# A nanobody against the helical face of ATP synthase subunit delta

The surface this nanobody covers is a stretch of helices on ATP synthase subunit delta from Alphaproteobacteria, where leucines and aromatic rings lie among charged and polar side chains. Nothing here was made or tested in a lab, so every structure and every effect on binding is a prediction.

Target sequence: MAQNGSEGPLLAGVAGRYALALYELAHDQGQVDDVAKNLDAFDALYRESDDLRRLVRSPAYSAAEQTAAVGALLDRAGISGLAANFIKLTADNRRLFALPGMIRAYREKVRESKGIIRAEVRVAEKPSDAVIEDIKASLRDVAKSEIDLDLHIDPSLIGGIVVKMGSRMVDASLRTKLNSIRLAMREAR

Starting nanobody: QVQLVESGGGSVQAGGSLRLSCAASGYSLSRLAVGWFRQAPGKEREGVAALVSSIDMTYYADSVKGRFTVSLDNAKNTVYLQMNSLKPEDTALYYCAADRNIFKRQLPPSSYSYWGQGTQVTVSA

Structure prediction before any mutation:
């Protein structure tokens, strides 16, 4: 499973500025979701291709080489419009290495605009679909918002569930909901 | 609508300096691509400098690189072109232009939607 670009402090400033600028333009043009879909398509290619990751991250390529290669890929993938222009501009400006972080930051802005909260959840075993929906429902109740669930299976966990909800504080109602989810998972075995 | 008004033009001897201003109303310049263009008598309008402050991008034509600096004052919604070491060939009508699509990769005049009226710069030998 390939990971997205870094969320570390070193990339937050550049990635955040580019993502905000893209979001604002996309919003003004009514293209927020279209841009998100195109960026997700590129991200999927990025996660599945060692060659594309090398193109994006390697200092050995010139800006012209990166722009030409990524442009050809975008054409072949049918990625066009504002998203394609954005990606080529990052290559022109020698910022292509930060593109994965820009895509992640753009997704976050879209989620924020819709009131959707990303929740990273780690469990020891793959839950049933019913348990997954119980987890989402519990998190919605605590967050008072729609949830984008990012589920990870970590066999090293000794029972239970680990939840991270962006920068939100864990409170007593979340702990109660986590205990209910933990018990449901054990009973479903 | 974005409205742009240039000022600061005038006459100066070679080697001198001028600072052009482009004040905007109707939209924040910090959200636009802003370009400076010039047109000498009998010549085509050409790009001089550009700024996309939101992504910290600047561009300068080779003929002015090292001598001209573009900057933005957000509080005044005004972009400046500081022109140092002026030469007689810098004599032209200077225009401020802006566009909402900040991810354009080209700087031709046709890629900009909003234009000022121009301000004259004359550099004597």
């Amino acid at each position: 499973m390939a990971q997205n670009g870094s969320e570390g402090p070193l990339l937050a400033g550049v990635a955040g500025r580019y993502a905000l600028a893209l979001y604002e333009l996309a919003h003004d043009q009514g293209q927020v979701d279209d841009v998100a879909k195109n960026l997700d398509a590129f991200d999927a290619l990025y996660r599945e291709s060692d060659d594309l990751r090398r193109l994006v991250r390697s200092p050995a390529y010139s800006a012209a080489e990166q722009t030409a290669a990524v442009g050809a890929l975008l054409d072949r993938a049918g990625i066009s419009g504002l998203a394609a222009n954005f990606i080529k501009l990052t290559a022109d400006n020698r910022r292509l290495f930060a593109l994965p972080g820009m895509i992640r930051a753009y997704r976050e802005k879209v989620r924020e605009s819709k009131g959707i909260i990303r929740a990273e959840v780690r469990v020891a075993e793959k839950p049933s679909d019913a348990v997954i929906e119980d987890i989402k429902a519990s998190l919605r109740d605590v967050a008072k918002s729609e949830i984008d669930l990012d589920l990870h299976i970590d066999p090293s966990l000794i029972g239970g569930i680990v939840v991270k909800m962006g920068s939100r504080m864990v409170d007593a109602s979340l702990r109660t909901k986590l205990n209910s989810i933990r018990l449901a998972m054990r009973e479903a075995r | 609508q974005v409205q742009l008004v240039e000022s600061g033009g005038g006459s100066v001897q070679a080697g001198g300096s001028l600072r052009l201003s482009c004040a905007a109303s109707g939209y924040s310049l910090s959200r636009l691509a802003v370009g400076w263009f010039r047109q000498a008598p009998g010549k085509e309008r050409e790009g001089v400098a550009a700024l996309v402050s939101s992504i910290d991008m600047t561009y300068y034509a080779d003929s002015v690189k090292g001598r001209f600096t573009v900057s933005l004052d957000n509080a005044k919604n005004t972009v400046y072109l500081q022109m140092n070491s002026l030469k007689p060939e810098d004599t032209a009508l200077y225009y401020c232009a802006a566009d909402r699509n900040i991810f354009k990769r080209q700087l031709p005049p046709s890629s900009y939607s909003y234009w000022g009226q121009g301000t004259q710069v004359t550099v004597s030998a």

Residues are numbered sequentially along each chain, not by an antibody scheme. At the start, the nanobody's CDR1 loop makes polar contacts with target Glu24 and Asp28, CDR2 rests on target Tyr18, Leu89 and Asn93, and CDR3 lies over a hydrophobic patch around target Leu25 and Phe86.

Every swap is in the nanobody, and each mutant is built from and compared with the incumbent, the best design so far.

## CDR3 and the hydrophobic patch

What does p.Phe103Met + p.Arg105Phe do? Phe103 sits against target Ala21, Leu22, Leu25, Phe86 and Leu89. Arg105 forms a salt bridge with target Asp92 and leans on Leu89 and the like-charged Lys88.

Prediction: The mutant ranks far lower, and no reliable complex emerges. Trading a rigid ring for a flexible chain could loosen the packing, and the salt bridge is forfeited too, so either swap may be responsible.

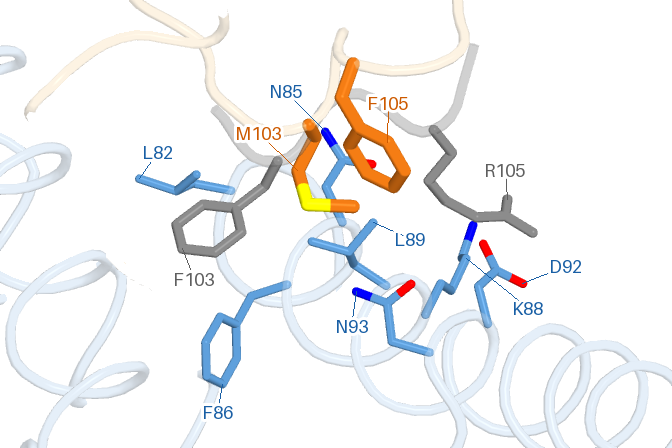
The swaps p.Phe103Met + p.Arg105Phe, overlaid on the incumbent's pose near target Phe86, Lys88, Leu89 and Asp92, with old side chains gray, new ones orange and target residues blue. Dashes in these pictures mark polar contacts in a single prediction; only those that persist from model to model count as bonds in the text.

How does p.Asn101His + p.Phe103Gln fare? Asn101 only grazes target Leu25 and Leu82, while Phe103 covers the patch.

Prediction: Predicted affinity decreases sharply, leaving the binding position uncertain. A polar amide probably suits these greasy surroundings poorly, though His101 may contribute.

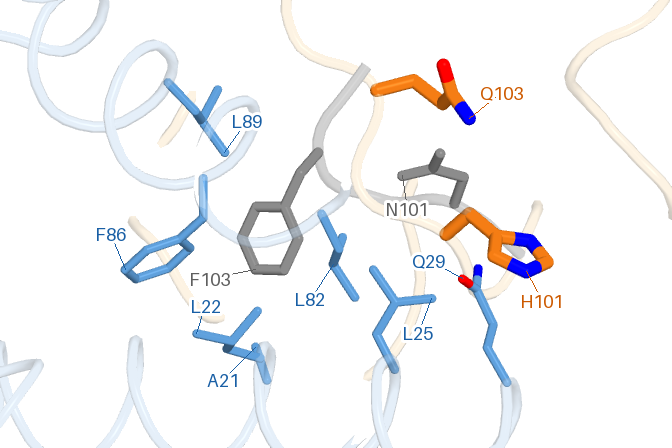
The swaps p.Asn101His + p.Phe103Gln, with target Leu25, Leu82 and Phe86.

What about p.Met57Glu + p.Phe103Val? Alongside the change at the patch, this replaces a CDR2 methionine that lies against target Leu89 and Asn93.

Prediction: This is a far better predicted binder and becomes the incumbent. Glu57 hydrogen-bonds to target Tyr18, packs against it and Asn93, and forms a salt bridge with Arg95. Val103 touches target Leu25, Leu82, Asn85 and Phe86. Nanobody Asp56 and Tyr59 settle against target Arg17 and Asn93, respectively. Nanobody Arg31 loses its bridge to target Asp28, and Arg105 leaves target Lys88. The glutamate's polar contacts plausibly drive the gain, but neither swap is tried alone.

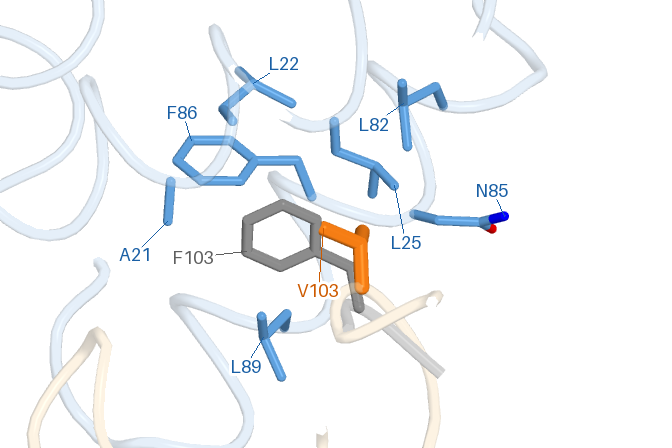
The swap p.Phe103Val, with target Leu25, Leu82, Asn85 and Phe86.

## CDR2 around target Tyr18 and Asn93

What follows from p.Glu57Arg + p.Tyr59Pro? Glu57 links target Tyr18, Asn93 and Arg95, and Tyr59 packs and hydrogen-bonds with target Asn93.

Prediction: The pair is predicted to diminish binding greatly, and the model cannot place the nanobody with confidence. Arginine would face a like charge in target Arg95, while proline removes the tyrosine's hydrogen bond and may distort the backbone.

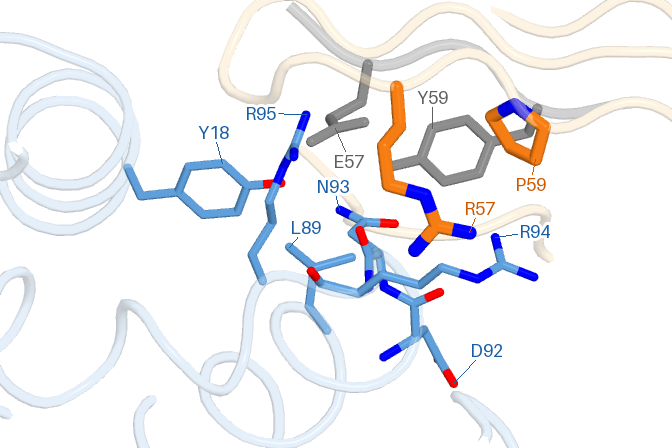
The swaps p.Glu57Arg + p.Tyr59Pro, overlaid on the incumbent's pose near target Tyr18, Asn93 and Arg95.

Where does p.Ile55Gln + p.Asn101Tyr land? Ile55 rests on target Tyr18, and Asn101 brushes target Leu25.

Prediction: It ranks far lower, without a dependable pose. Glutamine may pack less well against the target's ring, or a tyrosine may be too bulky at position 101.

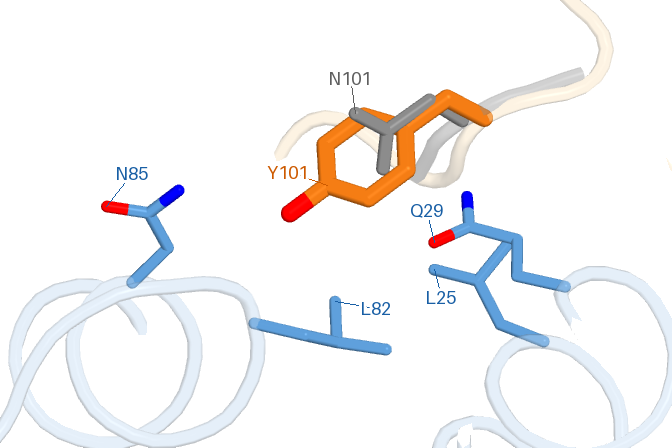
The swap p.Asn101Tyr, overlaid on the incumbent's pose near target Leu25, Gln29 and Leu82.

What happens with p.Ile55Tyr + p.Tyr59Trp + p.Arg100Asn? Ile55 and Tyr59 contact target Tyr18 and Asn93, respectively, and Arg100 hardly reaches target Leu25.

Prediction: A much poorer predicted binder results, with no trustworthy complex. Two enlarged side chains might crowd CDR2, but the three swaps cannot be separated.

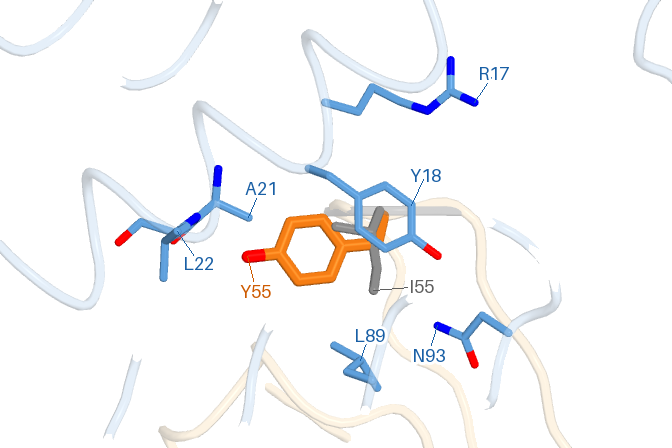
The swap p.Ile55Tyr, overlaid on the incumbent's pose near target Arg17, Tyr18 and Ala21.

And p.Ile55Val + p.Lys104Ile? The first trims one carbon from the side chain on target Tyr18, and the second replaces a lysine that skims target Leu89.

Prediction: Predicted affinity decreases steeply, and the pose is unresolved. The modest contacts involved do not explain so large a drop.

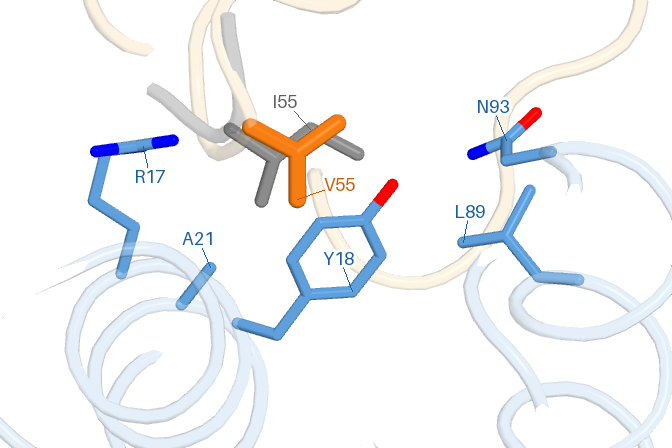
The swap p.Ile55Val, overlaid on the incumbent's pose near target Tyr18 and Ala21.

What is the effect of p.Glu57Val + p.Pro108Ser? Glu57 holds target Tyr18 and Arg95, whereas Pro108 has no lasting contact with the target.

Prediction: The mutant ranks lower. Val57 keeps only the packing against target Asn93, and Ser108 also stays clear of the target. Nanobody Asp56 loses target Arg17, although Ile102 and Val103 pick up target Ala21 and Leu89, respectively. The missing hydrogen bond and salt bridge are the likeliest cause, with a change in loop shape also possible.

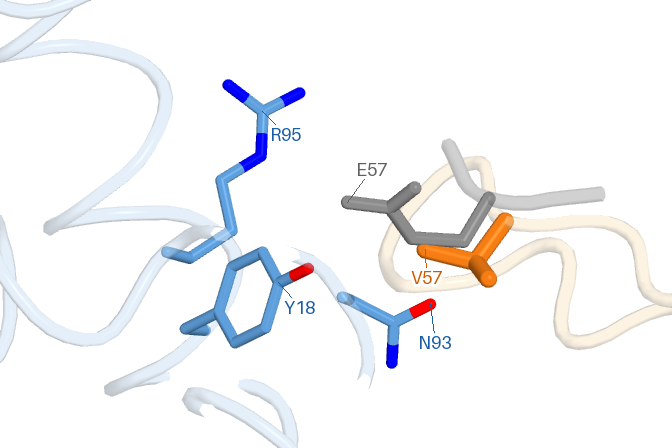
The swap p.Glu57Val, with target Tyr18, Asn93 and Arg95.

How about p.Tyr59Asn + p.Val103Ser? Tyr59 sits on target Asn93, and Val103 occupies the patch around target Leu25 and Phe86.

Prediction: These swaps are predicted to diminish binding severely, and no convincing pose is found. Both shrink the side chain, and serine probably offers the patch too little nonpolar surface.

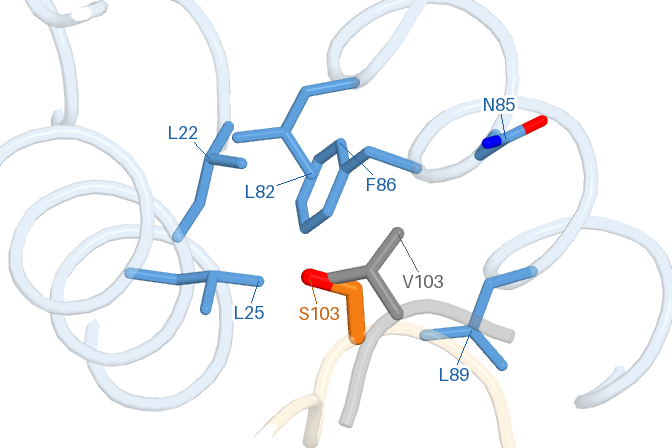
The swap p.Val103Ser, overlaid on the incumbent's pose near target Leu25, Leu82 and Phe86.

What does p.Glu57Leu + p.Asn101Val bring? It replaces the partner of target Tyr18 and Arg95, along with an asparagine at the fringe of target Leu25.

Prediction: This is a far poorer predicted binder, and its placement is unreliable. Leucine cannot make the glutamate's polar contacts. Valine, which loses those too, costs less in its own mutant, so Val101 or leucine's shape may add to the damage.

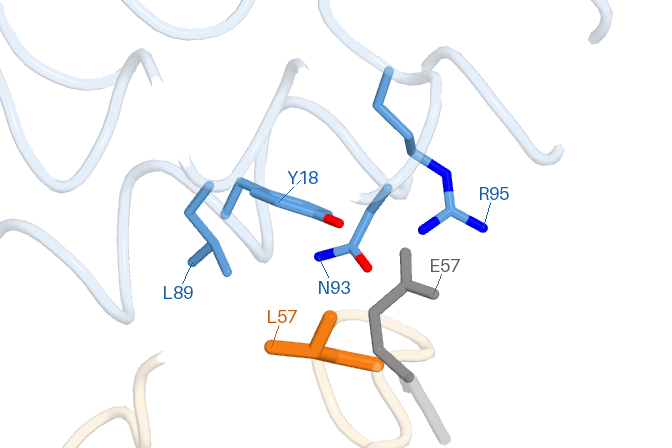
The swap p.Glu57Leu, with target Tyr18, Asn93 and Arg95.

What comes of p.Ile55Phe + p.Glu57Gln + p.Tyr59Leu? Together, the three old residues cover target Tyr18, Asn93 and Arg95.

Prediction: The mutant ranks much lower. Phe55 reaches target Tyr18, Ala21 and Leu89, but Gln57 makes only a hydrogen bond to target Asn93. Leu59 has no stable contact, and nanobody Asp56 leaves target Arg17. Extra hydrophobic packing apparently fails to replace the polar network.

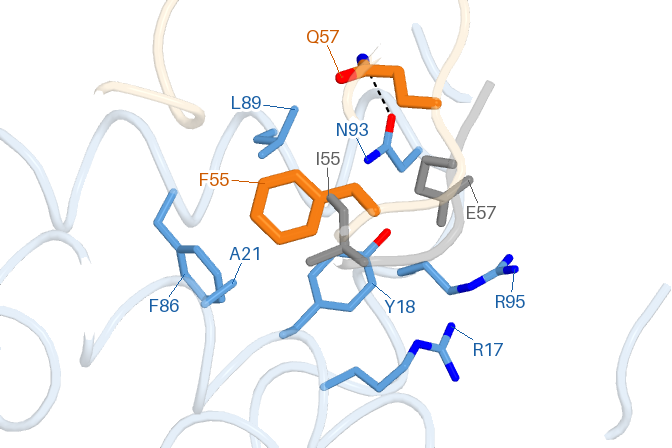
The swaps p.Ile55Phe + p.Glu57Gln, with target Tyr18, Ala21, Leu89, Asn93 and Arg95.

## CDR3 beside target Ala21 and Leu25

What results from p.Tyr59Phe + p.Ile102Asp? Tyr59 hydrogen-bonds to target Asn93, and Ile102 lightly touches target Ala21, Leu25 and Leu89.

Prediction: Predicted affinity decreases heavily, with no credible pose. Phenylalanine lacks the hydrogen-bonding hydroxyl, and aspartate brings a charge to a nonpolar surface, so either could be costly.

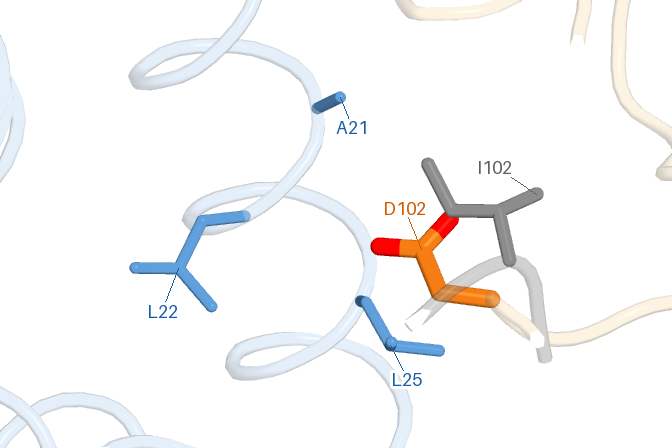
The swap p.Ile102Asp, overlaid on the incumbent's pose near target Ala21, Leu22 and Leu25.

How does p.Ser54Lys + p.Ile102Tyr + p.Val103Phe compare? In CDR2, Ser54 just reaches target Arg17 and Ala21. Ile102 hovers by target Ala21, Leu25 and Leu89, and Val103 touches target Leu25, Leu82, Asn85 and Phe86.

Prediction: The trio is predicted to boost binding and takes over as incumbent. Lys54 forms a salt bridge with target Glu24. Tyr102 packs against target Ala21 and Leu25 and hydrogen-bonds to the backbone of Ala21. The restored Phe103 keeps the valine's contacts and adds target Ala21, Leu22 and Leu89. Nanobody Arg31 and Arg105 bridge to target Asp28 and Asp92, respectively, and Asn101 hydrogen-bonds to target Gln29. Fuller coverage of the patch and the new charge pairs probably share the credit.

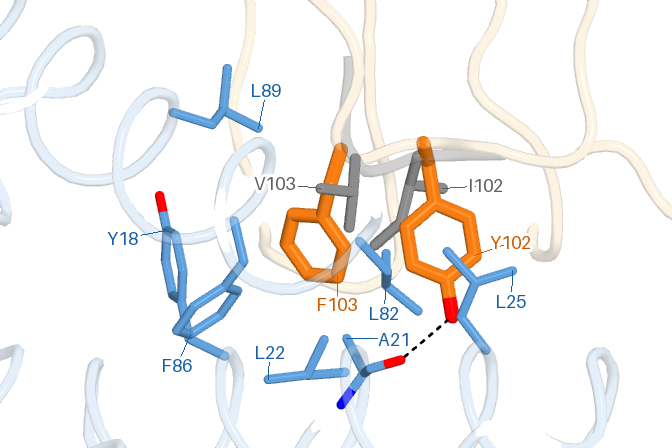
The swaps p.Ile102Tyr + p.Val103Phe, with target Ala21, Leu22, Leu25, Phe86 and Leu89.

What does p.Arg100Lys + p.Gln106Pro change? Arg100 and Gln106 make only glancing contact with target Leu25 and Leu89, respectively.

Prediction: It ranks higher and is the new incumbent. Both new residues remain peripheral, and nanobody Arg105 loses its bridge to target Asp92, so the contacts do not account for the gain. Proline might stiffen CDR3 in a useful shape.

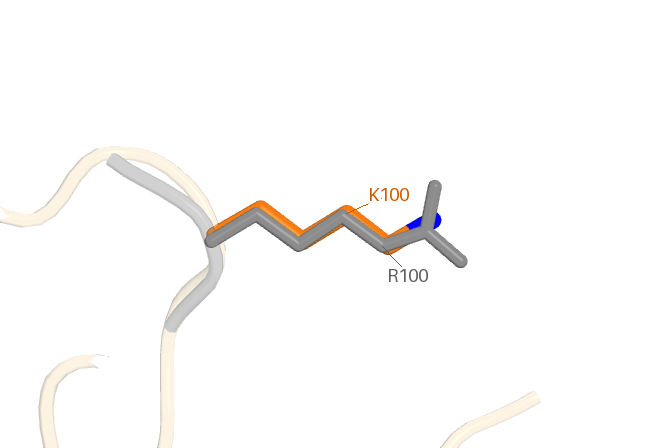
The swap p.Arg100Lys, with no target residue near enough to be drawn.

What about p.Glu57Met + p.Tyr102Trp? Glu57 engages target Tyr18, Asn93 and Arg95, while Tyr102 lies on target Ala21 and Leu25 and bonds to the Ala21 backbone.

Prediction: The mutant is a much poorer predicted binder, with no well-defined pose. Returning to methionine gives up the glutamate's polar contacts, and tryptophan is bulkier than tyrosine and lacks its hydroxyl. Both may matter.

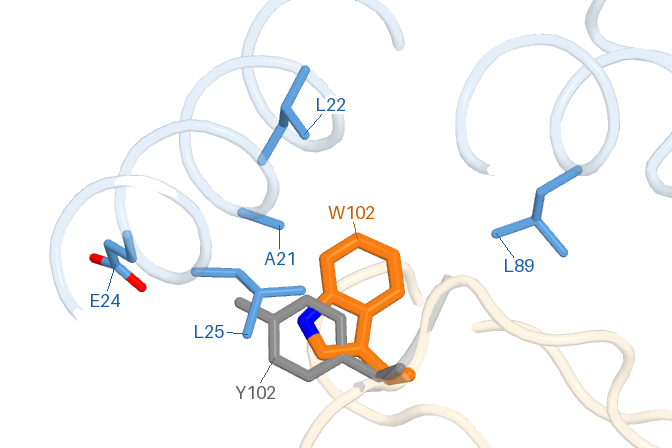
The swap p.Tyr102Trp, with target Ala21, Glu24 and Leu25.

## The whole interface

The best design carries p.Ser54Lys + p.Met57Glu + p.Arg100Lys + p.Ile102Tyr + p.Gln106Pro, with position 103 back to its original phenylalanine. It ranks far higher than the start, and its interface is predicted with confidence.

Final nanobody: QVQLVESGGGSVQAGGSLRLSCAASGYSLSRLAVGWFRQAPGKEREGVAALVSKIDETYYADSVKGRFTVSLDNAKNTVYLQMNSLKPEDTALYYCAADKNYFKRPLPPSSYSYWGQGTQVTVSA

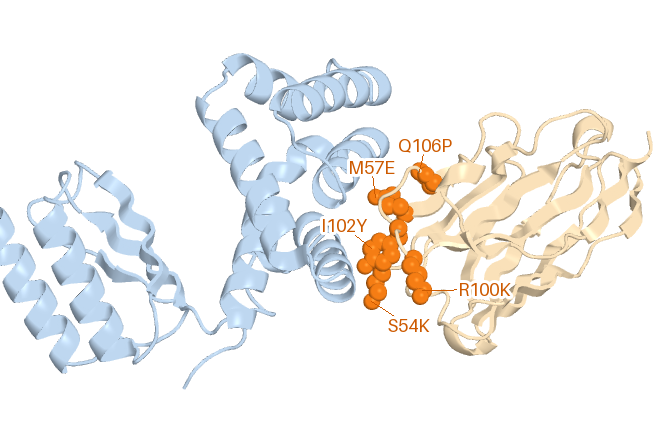
The final complex, with the target pale blue, the nanobody pale orange and the side chains that differ from the start as orange spheres.

Because every mutant combines swaps, the preferences at single positions are inferences. In CDR3, the predictions favor a firm hydrophobic side chain at position 103 for the patch around target Leu25 and Phe86. Valine serves, and phenylalanine covers more. Beside it, they favor Tyr102 against target Ala21 and Asn101 near target Gln29.

In CDR2, they favor an acid at position 57 to join target Tyr18 and Arg95, with Ile55 on target Tyr18 and Tyr59 on target Asn93. At the rim, positive side chains at nanobody positions 31 and 54 complement target Asp28 and Glu24.

The predictions argue against polar residues or methionine at position 103, aspartate or tryptophan at 102, and a neutral or positive residue at 57. Every mutant that replaces Ile55, Tyr59 or Asn101 also ranks far lower, so those are best kept.